Designing a nanobody against a bacterial helix-turn-helix protein

The target is a helix-turn-helix domain protein from Streptobacillus moniliformis.

Target sequence: MKKSSNFKFRLKEALKIKNISQRMLALQTNLAPATIANYLNGRNSAKYENIEKISKVLNVDPQWLDGYDVPFSNLYANYSFTAEEKKYLDNWLNTNQLYFDSLNITSIDKENLKQAMIESFIRSLKNKDK

Starting nanobody: QVQLVESGGGLVQAGGSLRLSCAASGRTISDFLMGWFRQAPGKEREIVGAIDGDNGDTYYADSVRGRVTISRDYAQNTVYLQMNSLKPEDTAVYYCAALGENSEAGGLLASAYDYWGQGTQVTVSS

Computed backbone of the complex, before any changes:
């Protein structure tokens, strides 16, 4: 499995994307505030147990969080999609890929935009049935 | 260093609402993660929720989610716990707590907190 990043960088990304403070992460994981701070400054590496705790709180894939080249989260597992809805979402994301690539923004901001668009898309599908 | 005083407890009918206050003195609430805990007779203290005193981010325990709101007022150096749709099982002594800077844990459990108020009784009648 390919690894193109590391836990320190991915933790910073995830906190920004999820808009969660260090204090709230420490509370929800029940890890010491100093432990979270040391992960973010690169002073300490994390055992898999703590990577898993953090990934559950942030709702991200623990292998992505550890720097591996896997999806940020299992976006499709957060919602009950029909096969048609999933196919439509995948096609819509693929159709917009060149547009995302043309934006002069950071990769973090691209992930935030993609996540927000997926969430908005799902909300629109659910509301259409009502 | 920081002193915490709860108020606003009392007797309320099921389905009713109550707002608890936690007035802090000695230090600003923005320095702390502020927690609300409760303890029913014969039970351990359990978290109700918490607020990051600096940025206002909140956490709520599953047992109260959707029924409580924690807020803060910098001018009065005070944290509030608004409780709605109260049930008899919410009957407890409610405590305000502040997490110390050198805590060995994140604040989900009462043992992590260094500073405590005296508690205020909430009784919910059926």
């Amino acid at each position: 499995m390919k690894k193109s990043s590391n836990f320190k960088f991915r933790l910073k990304e995830a906190l920004k994307i999820k808009n969660i403070s260090q204090r709230m992460l420490a509370l929800q994981t029940n890890l010491a505030p100093a432990t979270i701070a040391n992960y973010l400054n690169g002073r300490n590496s994390a055992k898999y147990e703590n990577i898993e705790k953090i990934s559950k709180v942030l709702n991200v894939d623990p292998q992505w969080l550890d720097g591996y080249d896997v999806p940020f989260s299992n976006l499709y597992a957060n919602y009950s999609f029909t096969a048609e809805e999933k196919k439509y979402l995948d096609n819509w994301l693929n159709t917009n890929q060149l547009y995302f690539d043309s934006l002069n923004i950071t990769s973090i901001d691209k992930e935030n935009l993609k996540q927000a668009m997926i969430e908005s898309f799902i909300r629109s599908l659910k509301n259409k049935d009502k | 260093q920081v002193q915490l005083v709860e108020s606003g407890g009392g007797l309320v009918q099921a389905g009713g609402s109550l707002r608890l206050s936690c007035a802090a003195s000695g230090r600003t609430i923005s320095d702390f993660l502020m927690g609300w805990f409760r303890q029913a007779p014969g039970k351990e203290r359990e978290i109700v929720g918490a607020i990051d005193g600096d940025n206002g981010d909140t956490y709520y325990a599953d047992s109260v989610r959707g029924r409580v709101t924690i807020s803060r007022d910098y001018a009065q150096n005070t944290v509030y716990l608004q409780m709605n749709s109260l049930k008899p099982e919410d009957t407890a002594v409610y405590y305000c707590a502040a997490l110390g800077e050198n805590s060995e844990a994140g604040g989900l459990l009462a043992s992590a907190y260094d500073y405590w108020g005296q508690g205020t009784q909430v009784t919910v009648s059926s």

The site runs from target N19 to A34, with R23, M24, L27, Q28, P33 and A34 in helices and N19, I20, S21, N30, L31 and A32 in loops. Numbering is sequential along each chain, with no antibody scheme. Every structure and binding effect here is computed rather than measured.

At the start, binder D52 forms a salt bridge with target R23, while binder L33, Y59 and L108 rest against target L27. Each mutant is made from, and compared with, the working design, the best one so far.

How would you describe the impact of Y59F and G106S on binding? Prediction: positive, most likely. In CDR2, F59 keeps tyrosine's contact with target L27 but lets go of Q28. In CDR3, G106's backbone hydrogen bond to target L31 gives way to S106 hydrogen-bonding and packing with N30, a natural partner for a small polar side chain. Binder L99 and S103 also gain contact with target P33. Either change could be responsible, and both enter the working design.

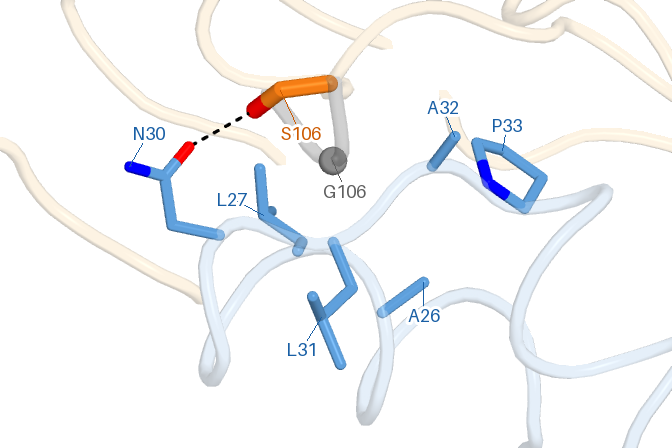
G106S near target N30 and L31, with the old side chain gray, the new one orange and target residues blue. Here and below, any dashes link polar atoms that lie close in one sampled model; the text follows the consensus of the predictions, so the two can differ.

How do F59I, G100V and L108H change affinity for the target? Prediction: they probably lower it. The nanobody adopts a different pose, with I59 against target S5 and F9, V100's backbone bonded to target K16, and H108 lacking a steady partner. F59 and L108 both covered target L27, so disturbing that hydrophobic patch may explain the move.

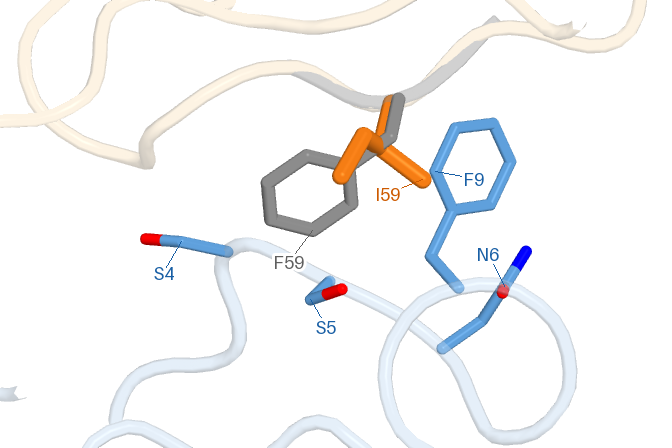
F59I near target S5 and F9, with the old binder laid onto the new pose.

Are F59Y, E104D and S106D harmful or helpful to the complex? Prediction: very harmful. No convincing pose emerges. Tyrosine 59 was compatible with the starting pose, so suspicion falls on CDR3, where E104 only grazed target A32 and A34, but S106 bonded to N30. A charge may fit poorly in that serine's place.

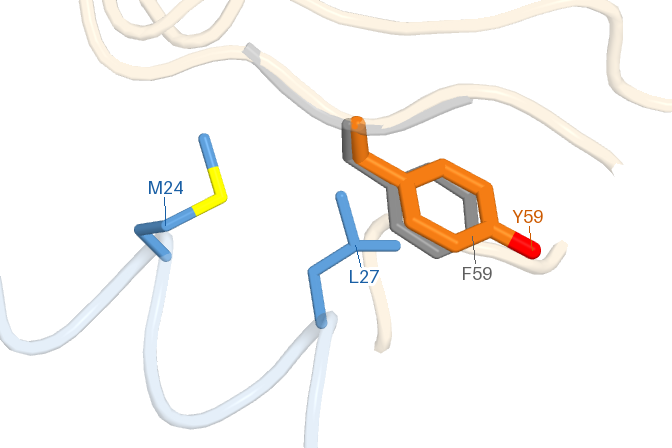
F59Y near target M24 and L27, with the mutant laid onto the earlier pose.

Are F59Y and G100F expected to be affinity-enhancing or affinity-reducing? Prediction: reducing. Y59 meets target L27 just as phenylalanine did. F100 finds no steady partner where glycine skimmed target P33, and its neighbour L99 loses P33, suggesting that the ring disturbs CDR3. Target M24 meanwhile trades binder L33 for D57.

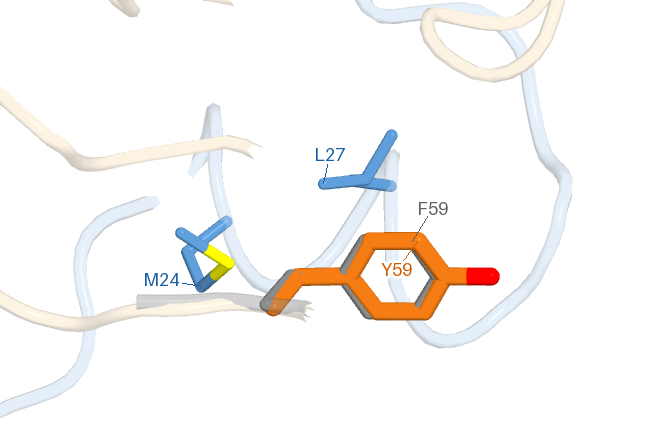
F59Y beside target M24 and L27.

Are D57Q, F59H and A105I likely to strengthen binding? Prediction: yes, likely. D57 only brushed the target, whereas the longer, neutral Q57 hydrogen-bonds to the backbone of target N19 and S21 and lies against I20 and M24. H59 holds target L27 and adds M24, which binder L33 releases. I105, like alanine, hardly reaches target A32 and P33. Glutamine offers the clearest explanation, though it is not tested alone, and all three changes are kept.

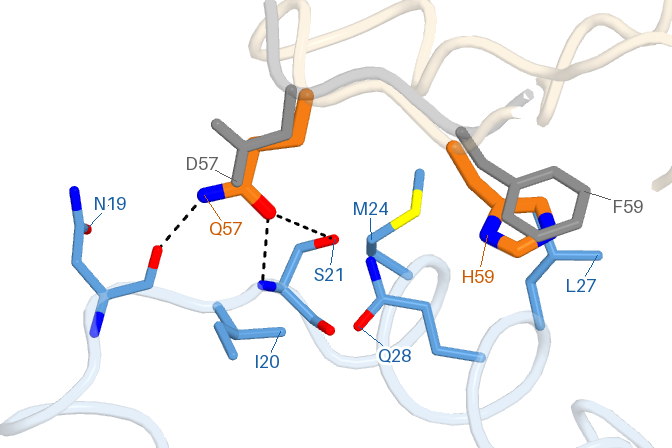
D57Q and F59H among target N19, I20, S21, M24 and L27.

What's the binding outcome of L33D, S103W and I105F? Prediction: a large reduction. The complex has no reliable pose. Aspartate puts a charge where CDR1's L33 covered target L27. Tryptophan may crowd the spot where S103 met target P33 and made a backbone hydrogen bond with A34. The share of peripheral position 105 is unknown.

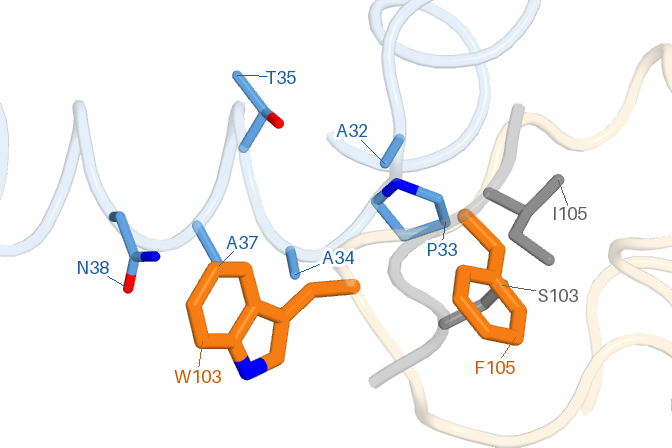
S103W and I105F near target A32, P33 and A34, with the mutant laid onto the earlier pose.

How would you describe the impact of D52W and Q57M on binding? Prediction: strongly negative, most likely. Again the pose is uncertain. D52 paired with target R23 and hydrogen-bonded to S21, while Q57 bonded to the target's backbone. Tryptophan has no negative charge and methionine no amide, so CDR2 plausibly loses its polar anchors.

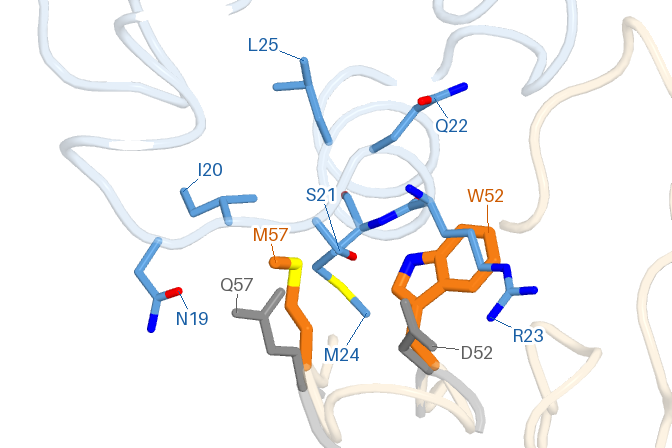
D52W and Q57M near target N19, S21 and R23, with the mutant laid onto the earlier pose.

How do N55Y, T58L and E101F change affinity? Prediction: they probably lower it sharply. All three positions were marginal contacts. Now Y55 leans on target S21 and F101 on R23, while L58 stays at the fringe. These added contacts do not explain the drop, although removing an acid near R23 could contribute.

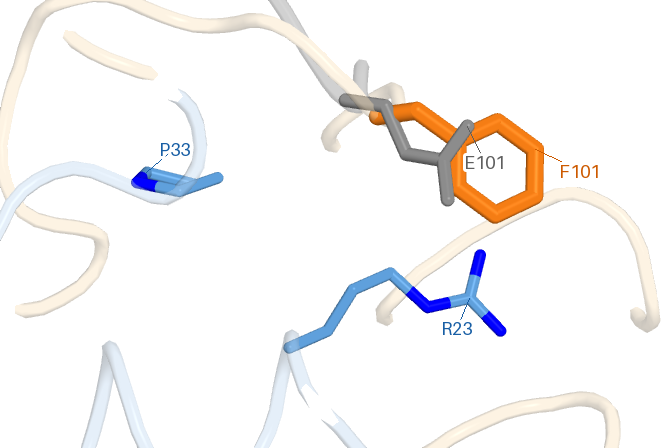
E101F beside target R23 and P33.

Are G53L, T58Q and I105L harmful or helpful to the complex? Prediction: very harmful. No dependable pose is found, although the original residues scarcely touched the target. G53 sits beside binder D52 and near target R23, so leucine might crowd that salt bridge or strain CDR2, but the contacts cannot settle it.

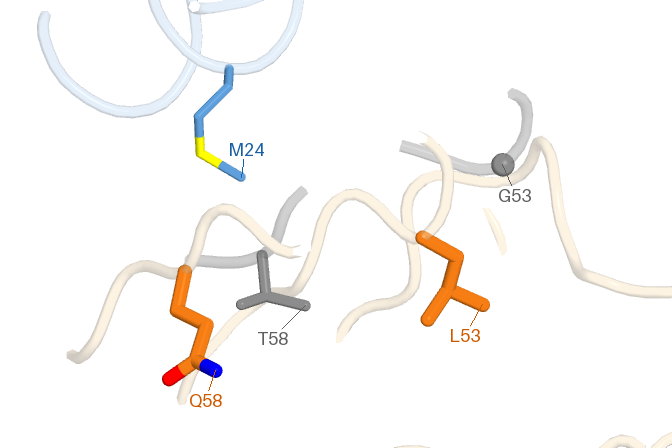
T58Q and G53L, with target M24.

Are S30F, G100D and I105N expected to enhance or reduce affinity? Prediction: to reduce it greatly. The nanobody has no well-defined placement. S30 bonded to target R23 through its backbone, which phenylalanine could in principle also do, and the other two positions made only glancing contact. Altered loop shape is a possible cause.

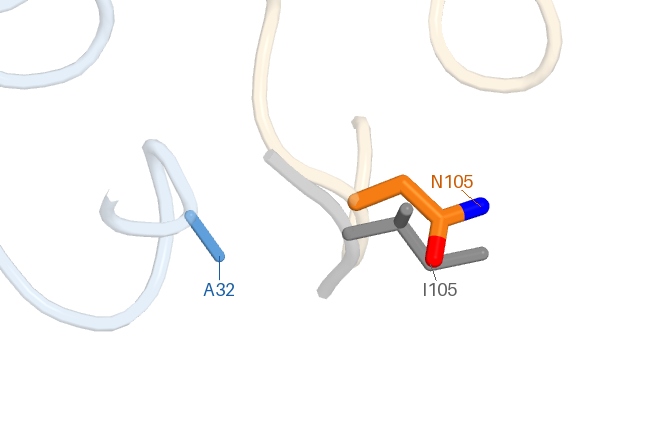
I105N beside target A32.

Are T58S and E101D likely to strengthen binding? Prediction: yes, likely. E101 merely skirted target R23, but the shorter D101 forms a salt bridge with it, and the backbone of binder F32 gains a hydrogen bond to the same arginine. S58, like threonine, hardly touches target M24. Better engagement of R23 is the plausible gain, and both changes join the working design.

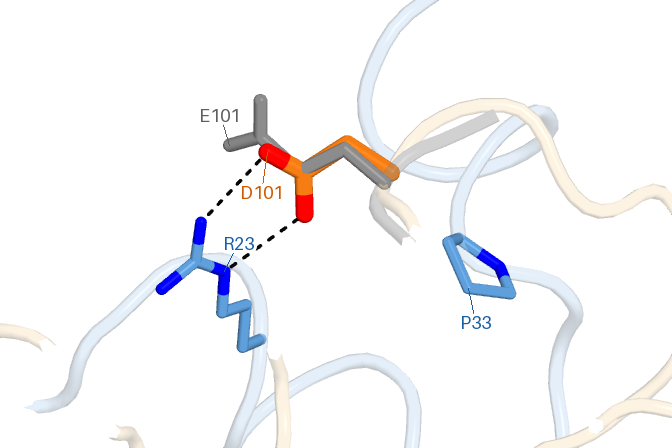
E101D beside target R23 and P33.

What's the binding outcome of F32L and D101N? Prediction: a large reduction. Asparagine has aspartate's shape without its charge, and the salt bridge to target R23 disappears. The backbone bonds from binder positions 30 and 32 to R23 go too, as does L99's contact with target P33. Lost charge may matter, but so may a reshaped CDR1.

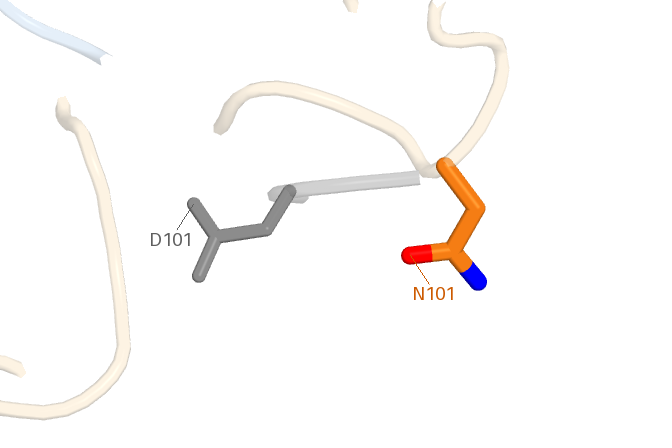
D101N with the old binder laid onto the new pose and no target residue close enough to draw.

How would you describe the impact of G100D and D101E on binding? Prediction: strongly negative, most likely. E101 preserves the salt bridge to target R23, so that bridge is evidently not enough. D100 has no steady partner, binder L33 slips off R23, and L99 leaves target P33. That last loss also accompanied G100F, hinting that CDR3 needs glycine's small size or flexibility here.

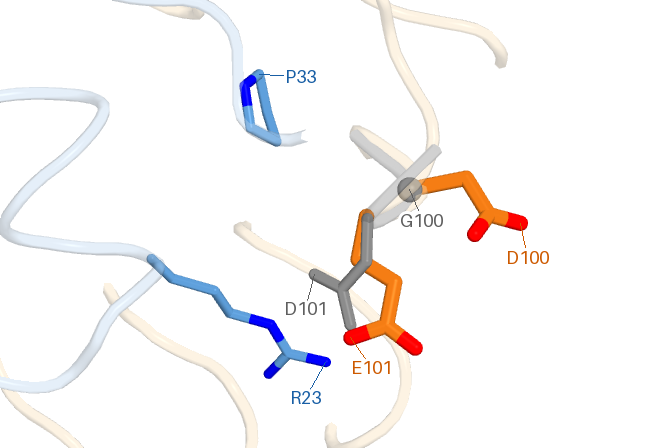
G100D and D101E near target R23 and P33.

How do S106L and G107Q change affinity? Prediction: they probably lower it steeply. No credible pose remains. Leucine cannot make serine's side-chain hydrogen bonds, which may cost the link to target N30, and glutamine adds bulk where G107 just cleared target L27.

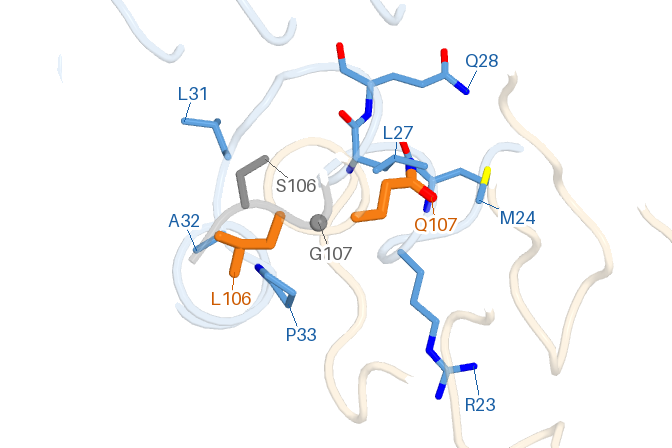
S106L and G107Q near target L27, L31 and P33, with the mutant laid onto the earlier pose.

Are N55S and S103F harmful or helpful to the complex? Prediction: very harmful. Position 55 stays barely in touch with target S21. F103 retains the backbone hydrogen bond with target A34 but loses serine's packing on P33. Together with the tryptophan mutant, this suggests that a large ring fits badly here, though neither is tested alone.

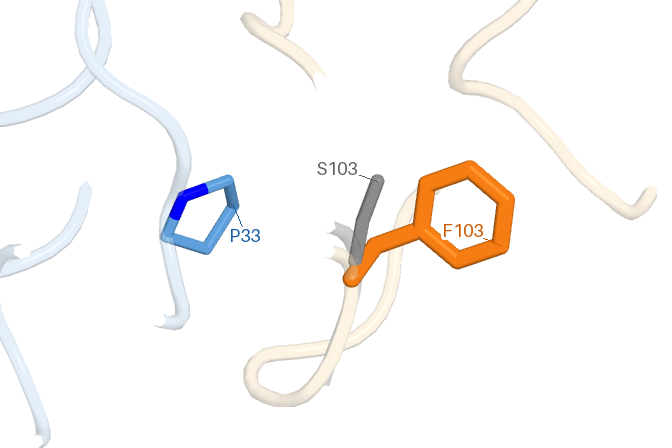
S103F beside target P33.

Are S30D and Q57K expected to be affinity-enhancing or affinity-reducing? Prediction: strongly reducing. D30 keeps the backbone bond to target R23. K57 bonds and packs with target N19 but gives up glutamine's hold on I20, S21 and M24. Binder F32 and L33 also lose R23, and new packing by H59 on M24 and D101 on R23 apparently cannot compensate.

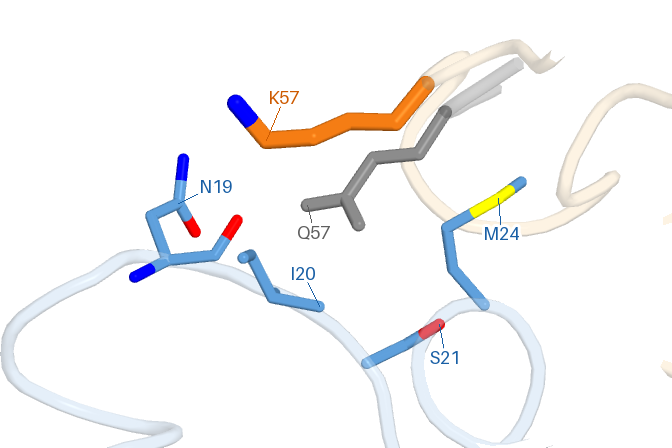
Q57K near target N19, I20, S21 and M24.

The best design overall is therefore the one reached with T58S and E101D. It differs from the start by D57Q, T58S, Y59H, E101D, A105I and G106S, and is predicted to bind far better, with a confidently modelled interface.

Final nanobody: QVQLVESGGGLVQAGGSLRLSCAASGRTISDFLMGWFRQAPGKEREIVGAIDGDNGQSHYADSVRGRVTISRDYAQNTVYLQMNSLKPEDTAVYYCAALGDNSEISGLLASAYDYWGQGTQVTVSS

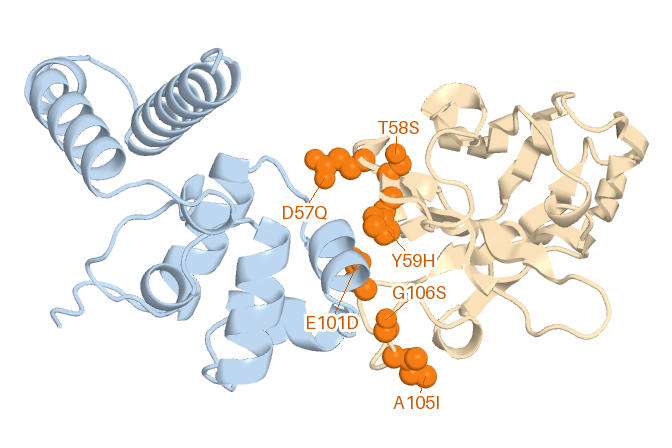
The final complex, with the target pale blue, the binder pale orange and side chains that differ from the start as orange spheres.

So what does this target want? The predictions favor surrounding target R23 with aspartates at binder 52 and 101 and the backbone of CDR1 residues 30 to 32. They favor covering target L27 with leucines at 33 and 108 and a ring such as histidine at 59. Glutamine at 57 suits the target backbone around N19 and S21, serine at 106 suits target N30, and L99 with a small S103 fits against target P33.

They disfavor stripping the acids near R23, putting charge at 33 or 106, placing large rings at 103, and replacing the glycines at 53, 100 and 107. Because the changes all come in groups, these preferences remain inferences about individual positions.